# Designing a minibinder against a Rok winged helix protein from Priestia

The surface that the binder covers is built mostly from helices, where methionine, leucine and isoleucine side chains lie among polar and charged ones. It belongs to the target, a Repressor Rok winged helix domain-containing protein from Priestia, and the sequence used here may be just one domain of that protein.

Target sequence: MESQQQEWLVKRLTQSKEHIMRCMLNFMKETELIKEEMEQRGMNTTNITSTLTLKQAHREKLEAYLIAIQLFKSNPKKCFTLTLLRKHVQKHVDYPLPSNAYFIEKIQGINPFIRKVRRGCYQYIDHL

Starting design, a minibinder of 63 residues: HKFRKRVQKFIREIKWLQAVFGKLQASVRLEFLKAMGGSGSAIRSDQSSVEKNEKLEKKYIPQ

Predicted complex (target, then binder):
Amino acid sequence: MESQQQEWLVKRLTQSKEHIMRCMLNFMKETELIKEEMEQRGMNTTNITSTLTLKQAHREKLEAYLIAIQLFKSNPKKCFTLTLLRKHVQKHVDYPLPSNAYFIEKIQGINPFIRKVRRGCYQYIDHL
Amino acid sequence: HKFRKRVQKFIREIKWLQAVFGKLQASVRLEFLKAMGGSGSAIRSDQSSVEKNEKLEKKYIPQ
């Protein structure tokens, strides 16, 4: 298989994984909004709340990682330190982020085109 | 060989995410339907209640 075809396939699979993660995140956010409206109308939401609470850790991970990935993809010529990256993500979420090493490891595991280009600096490199 | 293993890993992760998403959707939809069915008026007709419960059961039970 040609190197260009391999690169194309990895890009398509990465995009598919990110898309599914976004769909899951959007579904969870819409579910929370509907639950809040049901509460305002005096409806019993106990079981819905329990279901959403069990998945809250997944939501936070999906949200934080996708925000970071979008920052990289929107600025492909910029190299980000972990400090700058985390500062950006933290502006959009109200929960604590994981440790620096874990945070960037998970992001790179989702999108392998986000690479360490020098000490302390990560960048979106749109090729293998 | 190394490329093929990388692609296989991506496909497994995508399939796993799709399965988790499907289970999440089903679980949440069931709880919404239970909440809506349990909040009905005390004057609600027996036929209306039966039809609603039958729709919930058919939707949730796989064929």

Every structure and binding effect described here is computed, not measured. Each trial makes one replacement in the parent, meaning the best design so far, and is judged against it.

Trial 1. As far as binding the target goes, changing Ile14 to Met in the binder's first helix is predicted to be detrimental. Methionine offers a longer, more flexible chain in place of a branched one. Neither version can be placed reliably on the target, so contacts cannot explain the difference. The starting design remains the parent.

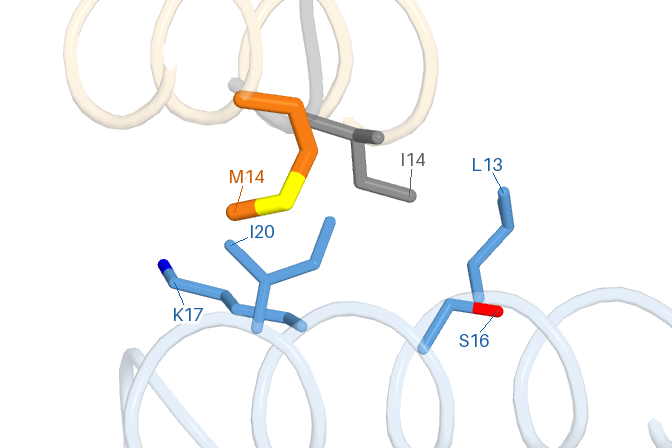
Binder Ile14 to Met beside target Leu13, Ser16, Lys17 and Ile20, with the old side chain gray, the new one orange and the target's residues blue. In every panel, a dashed line is a polar contact in that particular model; the text goes by what most predictions agree on, which may be fewer bonds.

Trial 2. I'd call Ile14 to Trp, at the same binder position, a predicted loser for binding the target. Tryptophan keeps the site hydrophobic but is much bulkier. Again the placement is uncertain before and after, so poor fit is only a guess, and Ile14 stays.

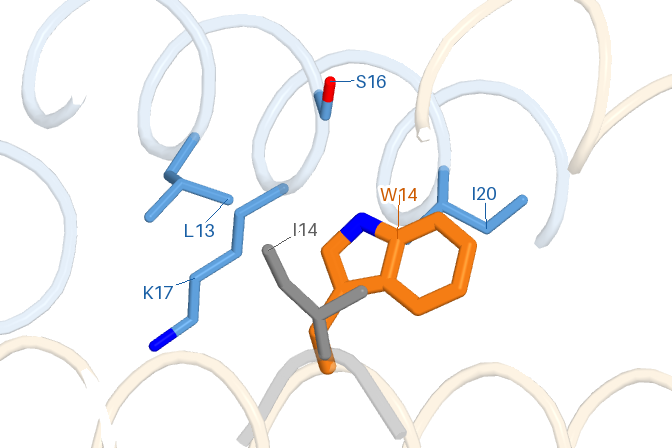
Binder Ile14 to Trp beside target Leu13, Ser16, Lys17 and Ile20.

Trial 3. Should Phe32 be changed to Ile, late in the binder's first helix, recognition of the target is expected to improve. The parent has no dependable position on the target, whereas the variant settles with Ile32 against target Met38 and Ile48. A compact aliphatic side chain may suit this hydrophobic patch better than a broad ring. The replacement is carried forward in the new parent.

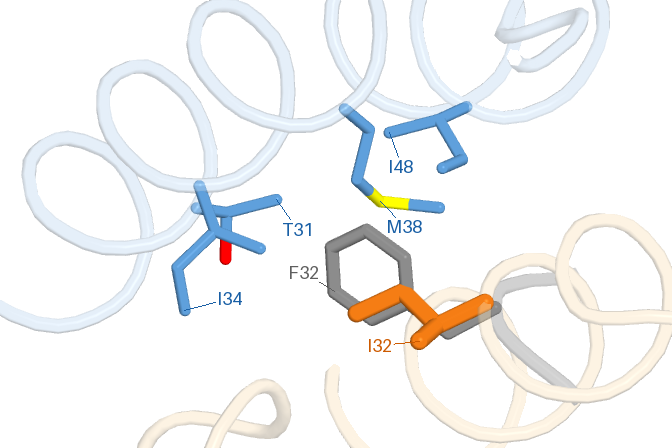
Binder Phe32 to Ile with target Thr31, Ile34, Met38 and Ile48.

Trial 4. The Arg4 to Ser variant, altered near the start of the binder's first helix, shows essentially unchanged predicted binding. Arginine has no lasting partner on the target, while serine forms a hydrogen bond with target Gln6. Binder Ile11 and Tyr60 gain packing against target Leu13 and Met38, respectively, but binder Phe3, Val7 and Ile14 lose theirs against target Gln6, Leu13 and Ile20. The gains and losses may cancel, and the parent keeps Arg4.

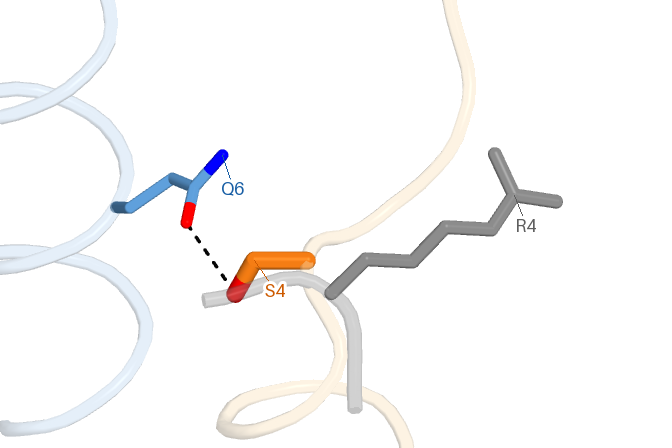
Binder Arg4 to Ser near target Gln6.

Trial 5. For binding the target, Ala35 to Lys, toward the end of the binder's first helix, is computed to be detrimental. Alanine only grazes target Met38, Met43 and Asn44, and with lysine the complex becomes uncertain. A long, charged side chain may be hard to accommodate beside those methionines. Ala35 is retained.

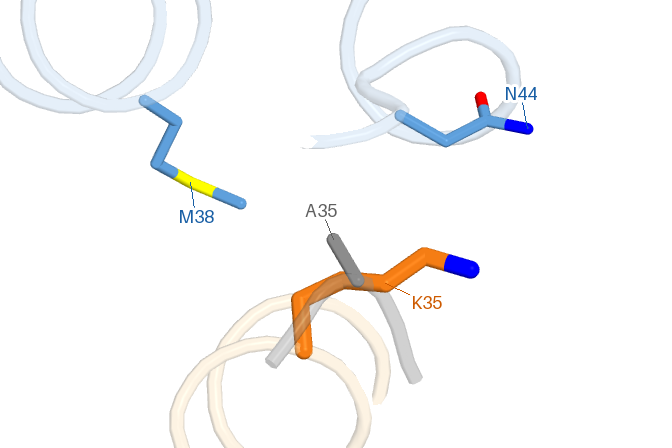
Binder Ala35 to Lys near target Met38 and Asn44.

Trial 6. I'd call Gln25 to Tyr, in the binder's first helix, a heavy loser for predicted binding. Glutamine rests against target Phe27, whereas the tyrosine variant finds no convincing placement. Aromatic rings can pack well together, but only at a suitable distance and angle, which this position may not allow. The parent keeps Gln25.

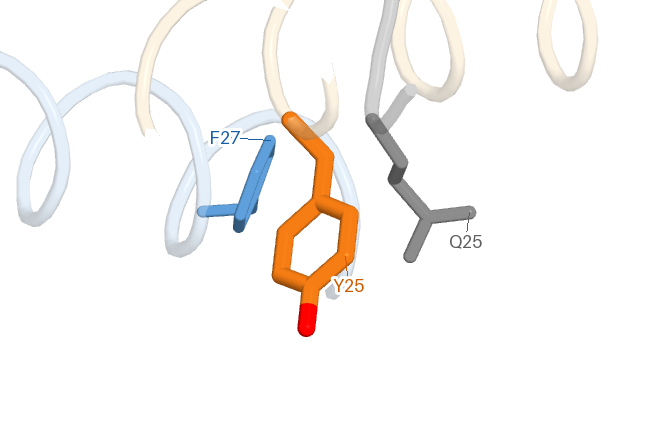
Binder Gln25 to Tyr beside target Phe27.

Trial 7. Should Glu31 in the binder's first helix be changed to Asn, recognition of the target is predicted to deteriorate. Glutamate hydrogen-bonds to target Asn47 and lies against both Asn47 and Ile48. The shorter, neutral asparagine still touches Asn47, but leaves Ile48 and bonds to target Thr51 instead. Binder Leu17 also parts from target Met21. The new hydrogen bond apparently does not repay these losses, and Glu31 stays.

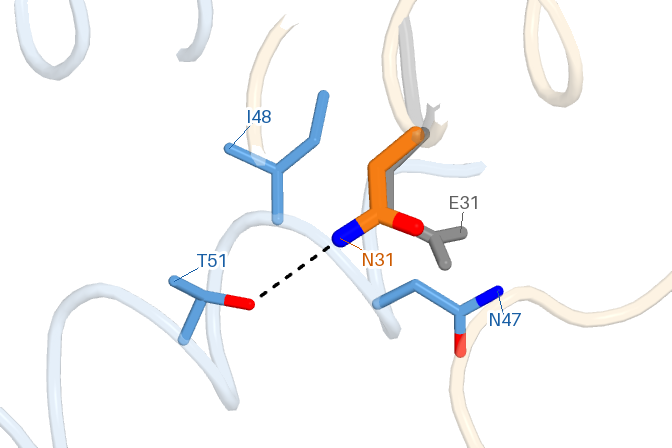
Binder Glu31 to Asn with target Asn47, Ile48 and Thr51.

Trial 8. The Phe21 to Leu variant, altered midway along the binder's first helix, shows reduced binding in the prediction. The phenylalanine ring spans target Cys23, Met24 and Phe27. Leucine reaches only Met24, and binder Leu17 loses its contact with target Met21. Hydrophobic character alone seems insufficient where the ring covers so broad a patch, and Phe21 is kept.

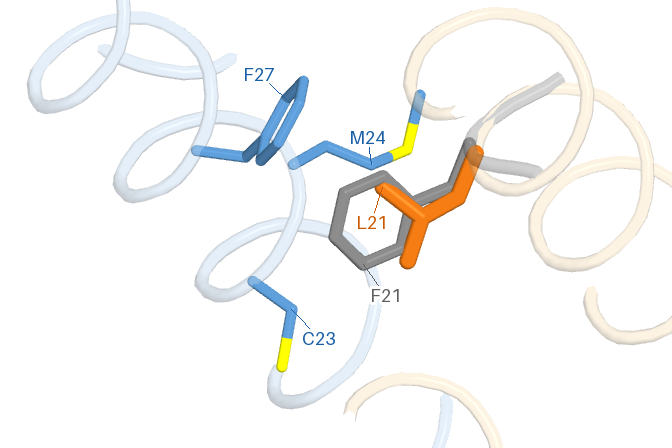
Binder Phe21 to Leu with target Cys23, Met24 and Phe27.

Trial 9. As far as modelled binding goes, changing the binder's Ile14 to Val is detrimental. In the present parent, isoleucine nestles among target Leu13, Lys17 and Ile20, but the valine variant cannot be positioned with confidence. Valine has the same branching and one carbon fewer, so it may fall short of filling the site. The parent is unchanged.

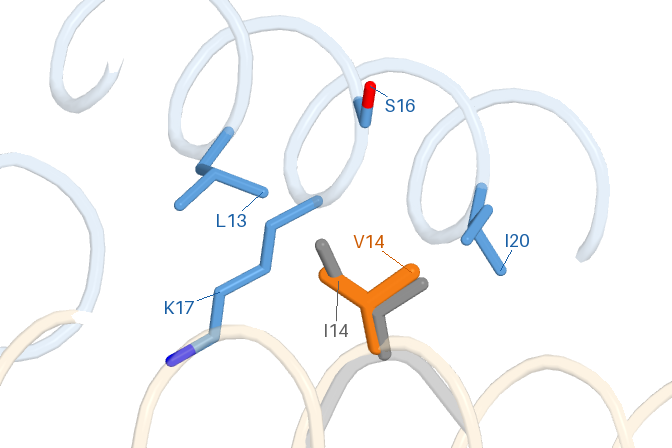
Binder Ile14 to Val beside target Leu13, Ser16, Lys17 and Ile20.

Trial 10. I'd call the binder's Phe21 to Trp a loser by a wide margin for predicted binding. Phenylalanine lies across target Cys23, Met24 and Phe27, while tryptophan leaves the binder without a well-defined position. Since the smaller leucine also fares worse, the site probably selects for size and shape, with the double ring too large. Phe21 remains.

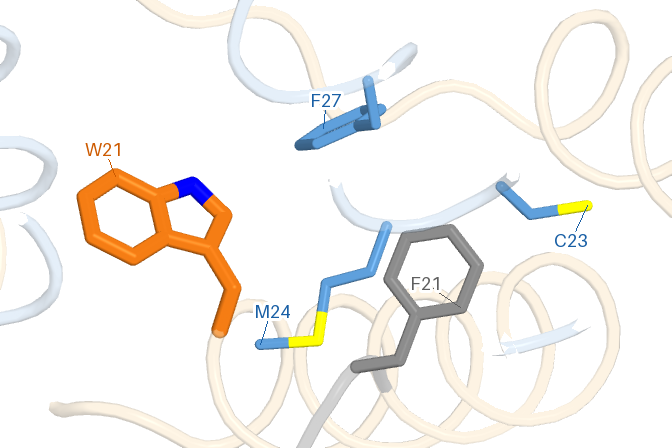
Binder Phe21 to Trp, laid onto the earlier design's pose, with target Cys23, Met24 and Phe27.

Trial 11. Should Leu24 in the binder's first helix be changed to Ser, recognition of the target is expected to deteriorate sharply. Leucine presses against target Phe27 and Met28, and no reliable complex emerges with serine. A small polar side chain probably cannot cover that nonpolar surface, and serine is also less inclined to form a helix. The parent keeps Leu24.

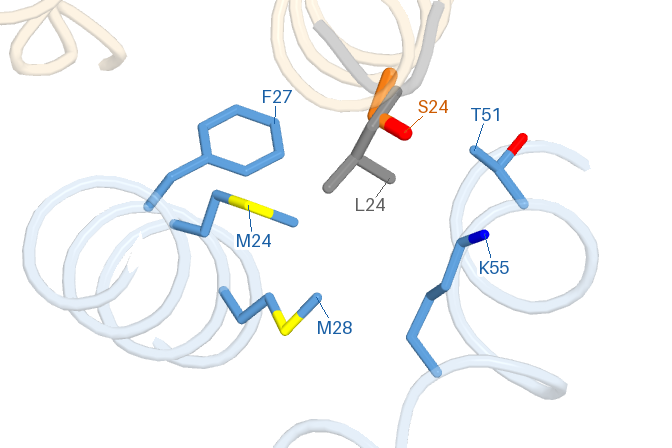
Binder Leu24 to Ser with target Met24, Phe27, Met28, Thr51 and Lys55.

Trial 12. The binder's Leu24 to Pro variant shows greatly reduced predicted binding. Leucine's packing against target Phe27 and Met28 again gives way to an uncertain arrangement. Proline lacks the backbone hydrogen that a helix uses for bonding and may distort this one. Serine also fares far worse, however, so losing the leucine could be explanation enough. The replacement is not kept.

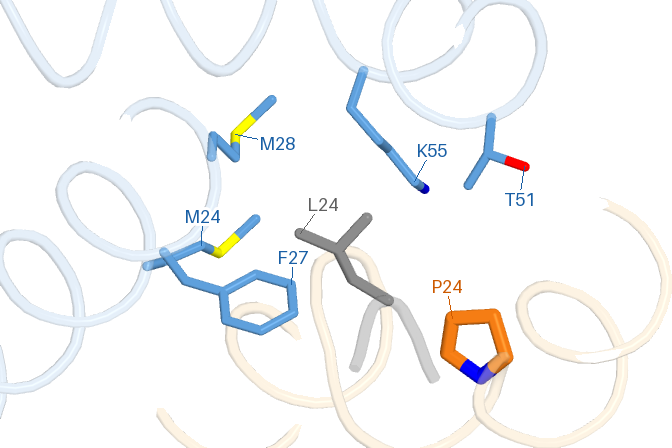
Binder Leu24 to Pro, laid onto the earlier design's pose, with target Met24, Phe27, Met28, Thr51 and Lys55.

Trial 13. As far as binding the target goes, Phe10 to Glu in the binder's first helix is predicted to be highly beneficial. Phenylalanine touches target Leu13, Thr14, Lys17 and Pro112. Glutamate keeps the Leu13 contact and forms a salt bridge, a pairing of opposite charges, with Lys17. Elsewhere, binder Phe3 and Ile11 gain packing against target Leu128 and Leu13, respectively, while binder Val7, Glu13 and Ile14 lose theirs against target Leu13, Lys17 and Ile20. Matching the lysine's charge is plausibly worth more than covering it with a ring. This variant, carrying Glu10 and Ile32, becomes the parent.

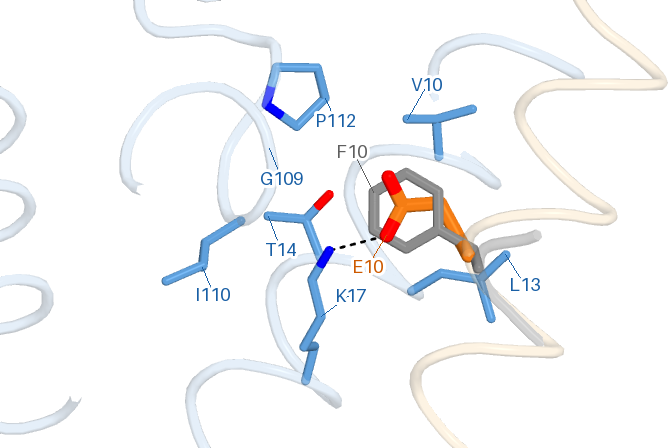
Binder Phe10 to Glu with target Val10, Leu13, Thr14, Lys17, Gly109, Ile110 and Pro112.

Trial 14. I'd call Val28 to His, in the binder's first helix, a loser for computed binding. Both side chains lie against target Phe27 and Thr31, so the immediate partners do not explain the result. Binder Val20 and Ile32 pick up target Met24 and Met38, respectively, but binder Glu31 loses its hydrogen bond to target Asn47, and binder Lys9 comes near the similarly charged target Lys17. The larger, more polar histidine may nudge the helix into a less favorable position. Val28 stays.

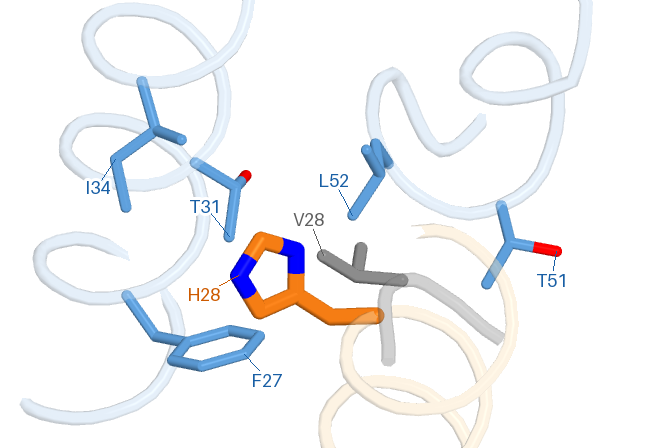
Binder Val28 to His with target Phe27, Thr31, Ile34, Thr51 and Leu52.

Trial 15. Should Asp46 in the binder's second helix be changed to Ala, recognition of the target is predicted to continue much as before. Neither side chain has a persistent contact with the target, which probably explains why removing the charge matters so little. The parent retains Asp46.

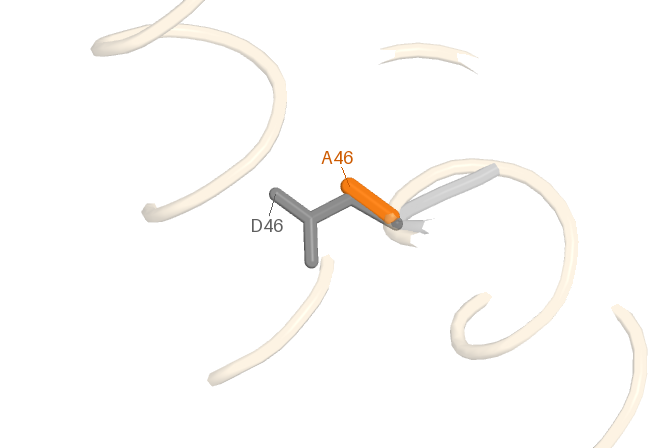
Binder Asp46 to Ala, with no target residue close enough to be drawn.

Trial 16. The binder's Ile14 to Val variant, now made in the parent carrying Glu10, shows much weaker predicted binding. Isoleucine meets target Leu13 and Lys17, whereas valine reaches only Lys17. Binder Gln18 and Ile32 gain contact with target Ile20 and Met38, respectively, but binder Lys9 draws close to target Lys17. Lost packing and charge repulsion may both contribute. With methionine and tryptophan also worse in the starting design, the site seems to prefer isoleucine's particular shape, and Ile14 is kept.

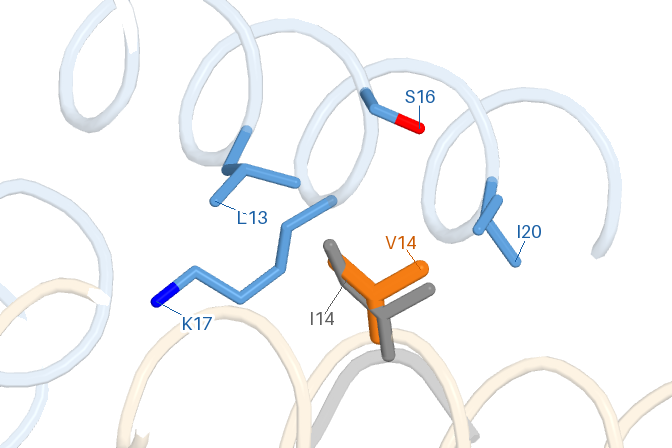
Binder Ile14 to Val with target Leu13, Ser16, Lys17 and Ile20.

Trial 17. Where binding the target is concerned, changing the binder's Phe21 to Ile is predicted to be severely detrimental. Isoleucine keeps target Met24 and adds target Ile20, but gives up the ring's contacts with target Cys23 and Phe27. New packing of binder Ile14 against target Ile20, and of binder Ile32 against target Met38, does not compensate. Leucine loses the same partners, which suggests that reaching Cys23 and Phe27 without tryptophan's bulk is what matters. Phe21 stays.

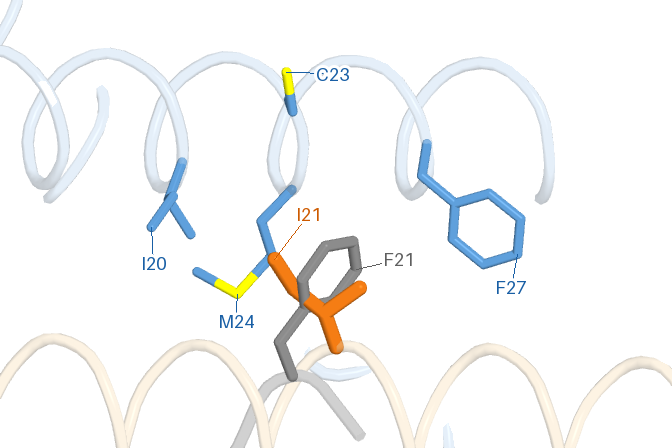
Binder Phe21 to Ile with target Ile20, Cys23, Met24 and Phe27.

Trial 18. I'd call Ile11 to Ala, in the binder's first helix, about neutral for predicted binding. Isoleucine leans on target Leu13, while alanine has no consistent partner, and binder Glu13 gains packing against target Lys17. The lost contact may be dispensable because binder Glu10 and Ile14 also cover target Leu13. The replacement is not carried forward.

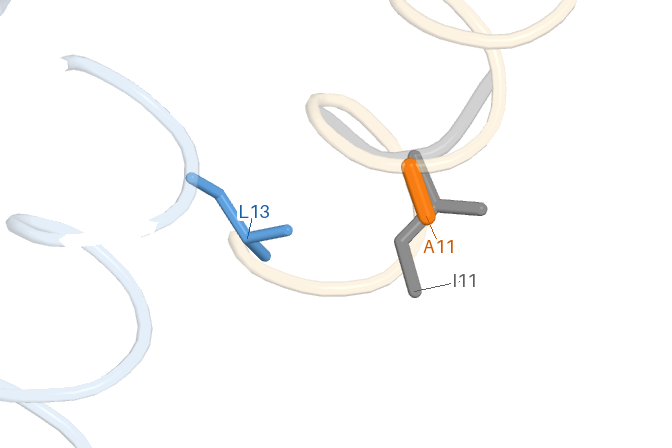
Binder Ile11 to Ala near target Leu13.

The best design overall is the variant from trial 13, which combines Phe32 to Ile with Phe10 to Glu. Its predicted binding is far better than that of the starting design, and its interface is modelled with confidence.

Final design: HKFRKRVQKEIREIKWLQAVFGKLQASVRLEILKAMGGSGSAIRSDQSSVEKNEKLEKKYIPQ

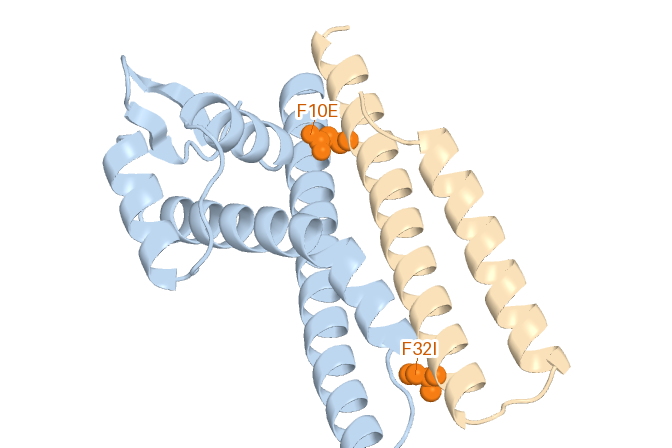
The whole final complex, with the target pale blue, the binder pale orange and the side chains that differ from the start, Glu10 and Ile32, as orange spheres.

The predictions favor a binder that lays one long helix across this target, with hydrophobic side chains of closely matched shape at its center. On the binder, that means isoleucine at position 14 against target Leu13 and Lys17, phenylalanine at 21 across target Cys23, Met24 and Phe27, and leucine at 24 against target Phe27 and Met28. Binder Gln25 and Val28 complete the packing around target Phe27. Binder Phe3, Arg6, Val7, Leu17 and Met36 also touch the target, but their preferences are untested.

On either side of this center, the predictions favor glutamate. Binder Glu10 and the untested Glu13 form salt bridges with target Lys17, while binder Glu31 hydrogen-bonds to target Asn47. Isoleucine is preferred to phenylalanine at binder position 32, although it is not among the steady contacts of the final complex, so part of its benefit may lie in removing the ring. Binder positions 4, 11 and 46 tolerate the smaller residues tried.

The changes to avoid in the binder, according to these predictions, are resizing or reshaping Ile14 and Phe21, putting serine or proline at 24, shortening Glu31 to asparagine, and introducing tyrosine at 25, histidine at 28 or lysine at 35.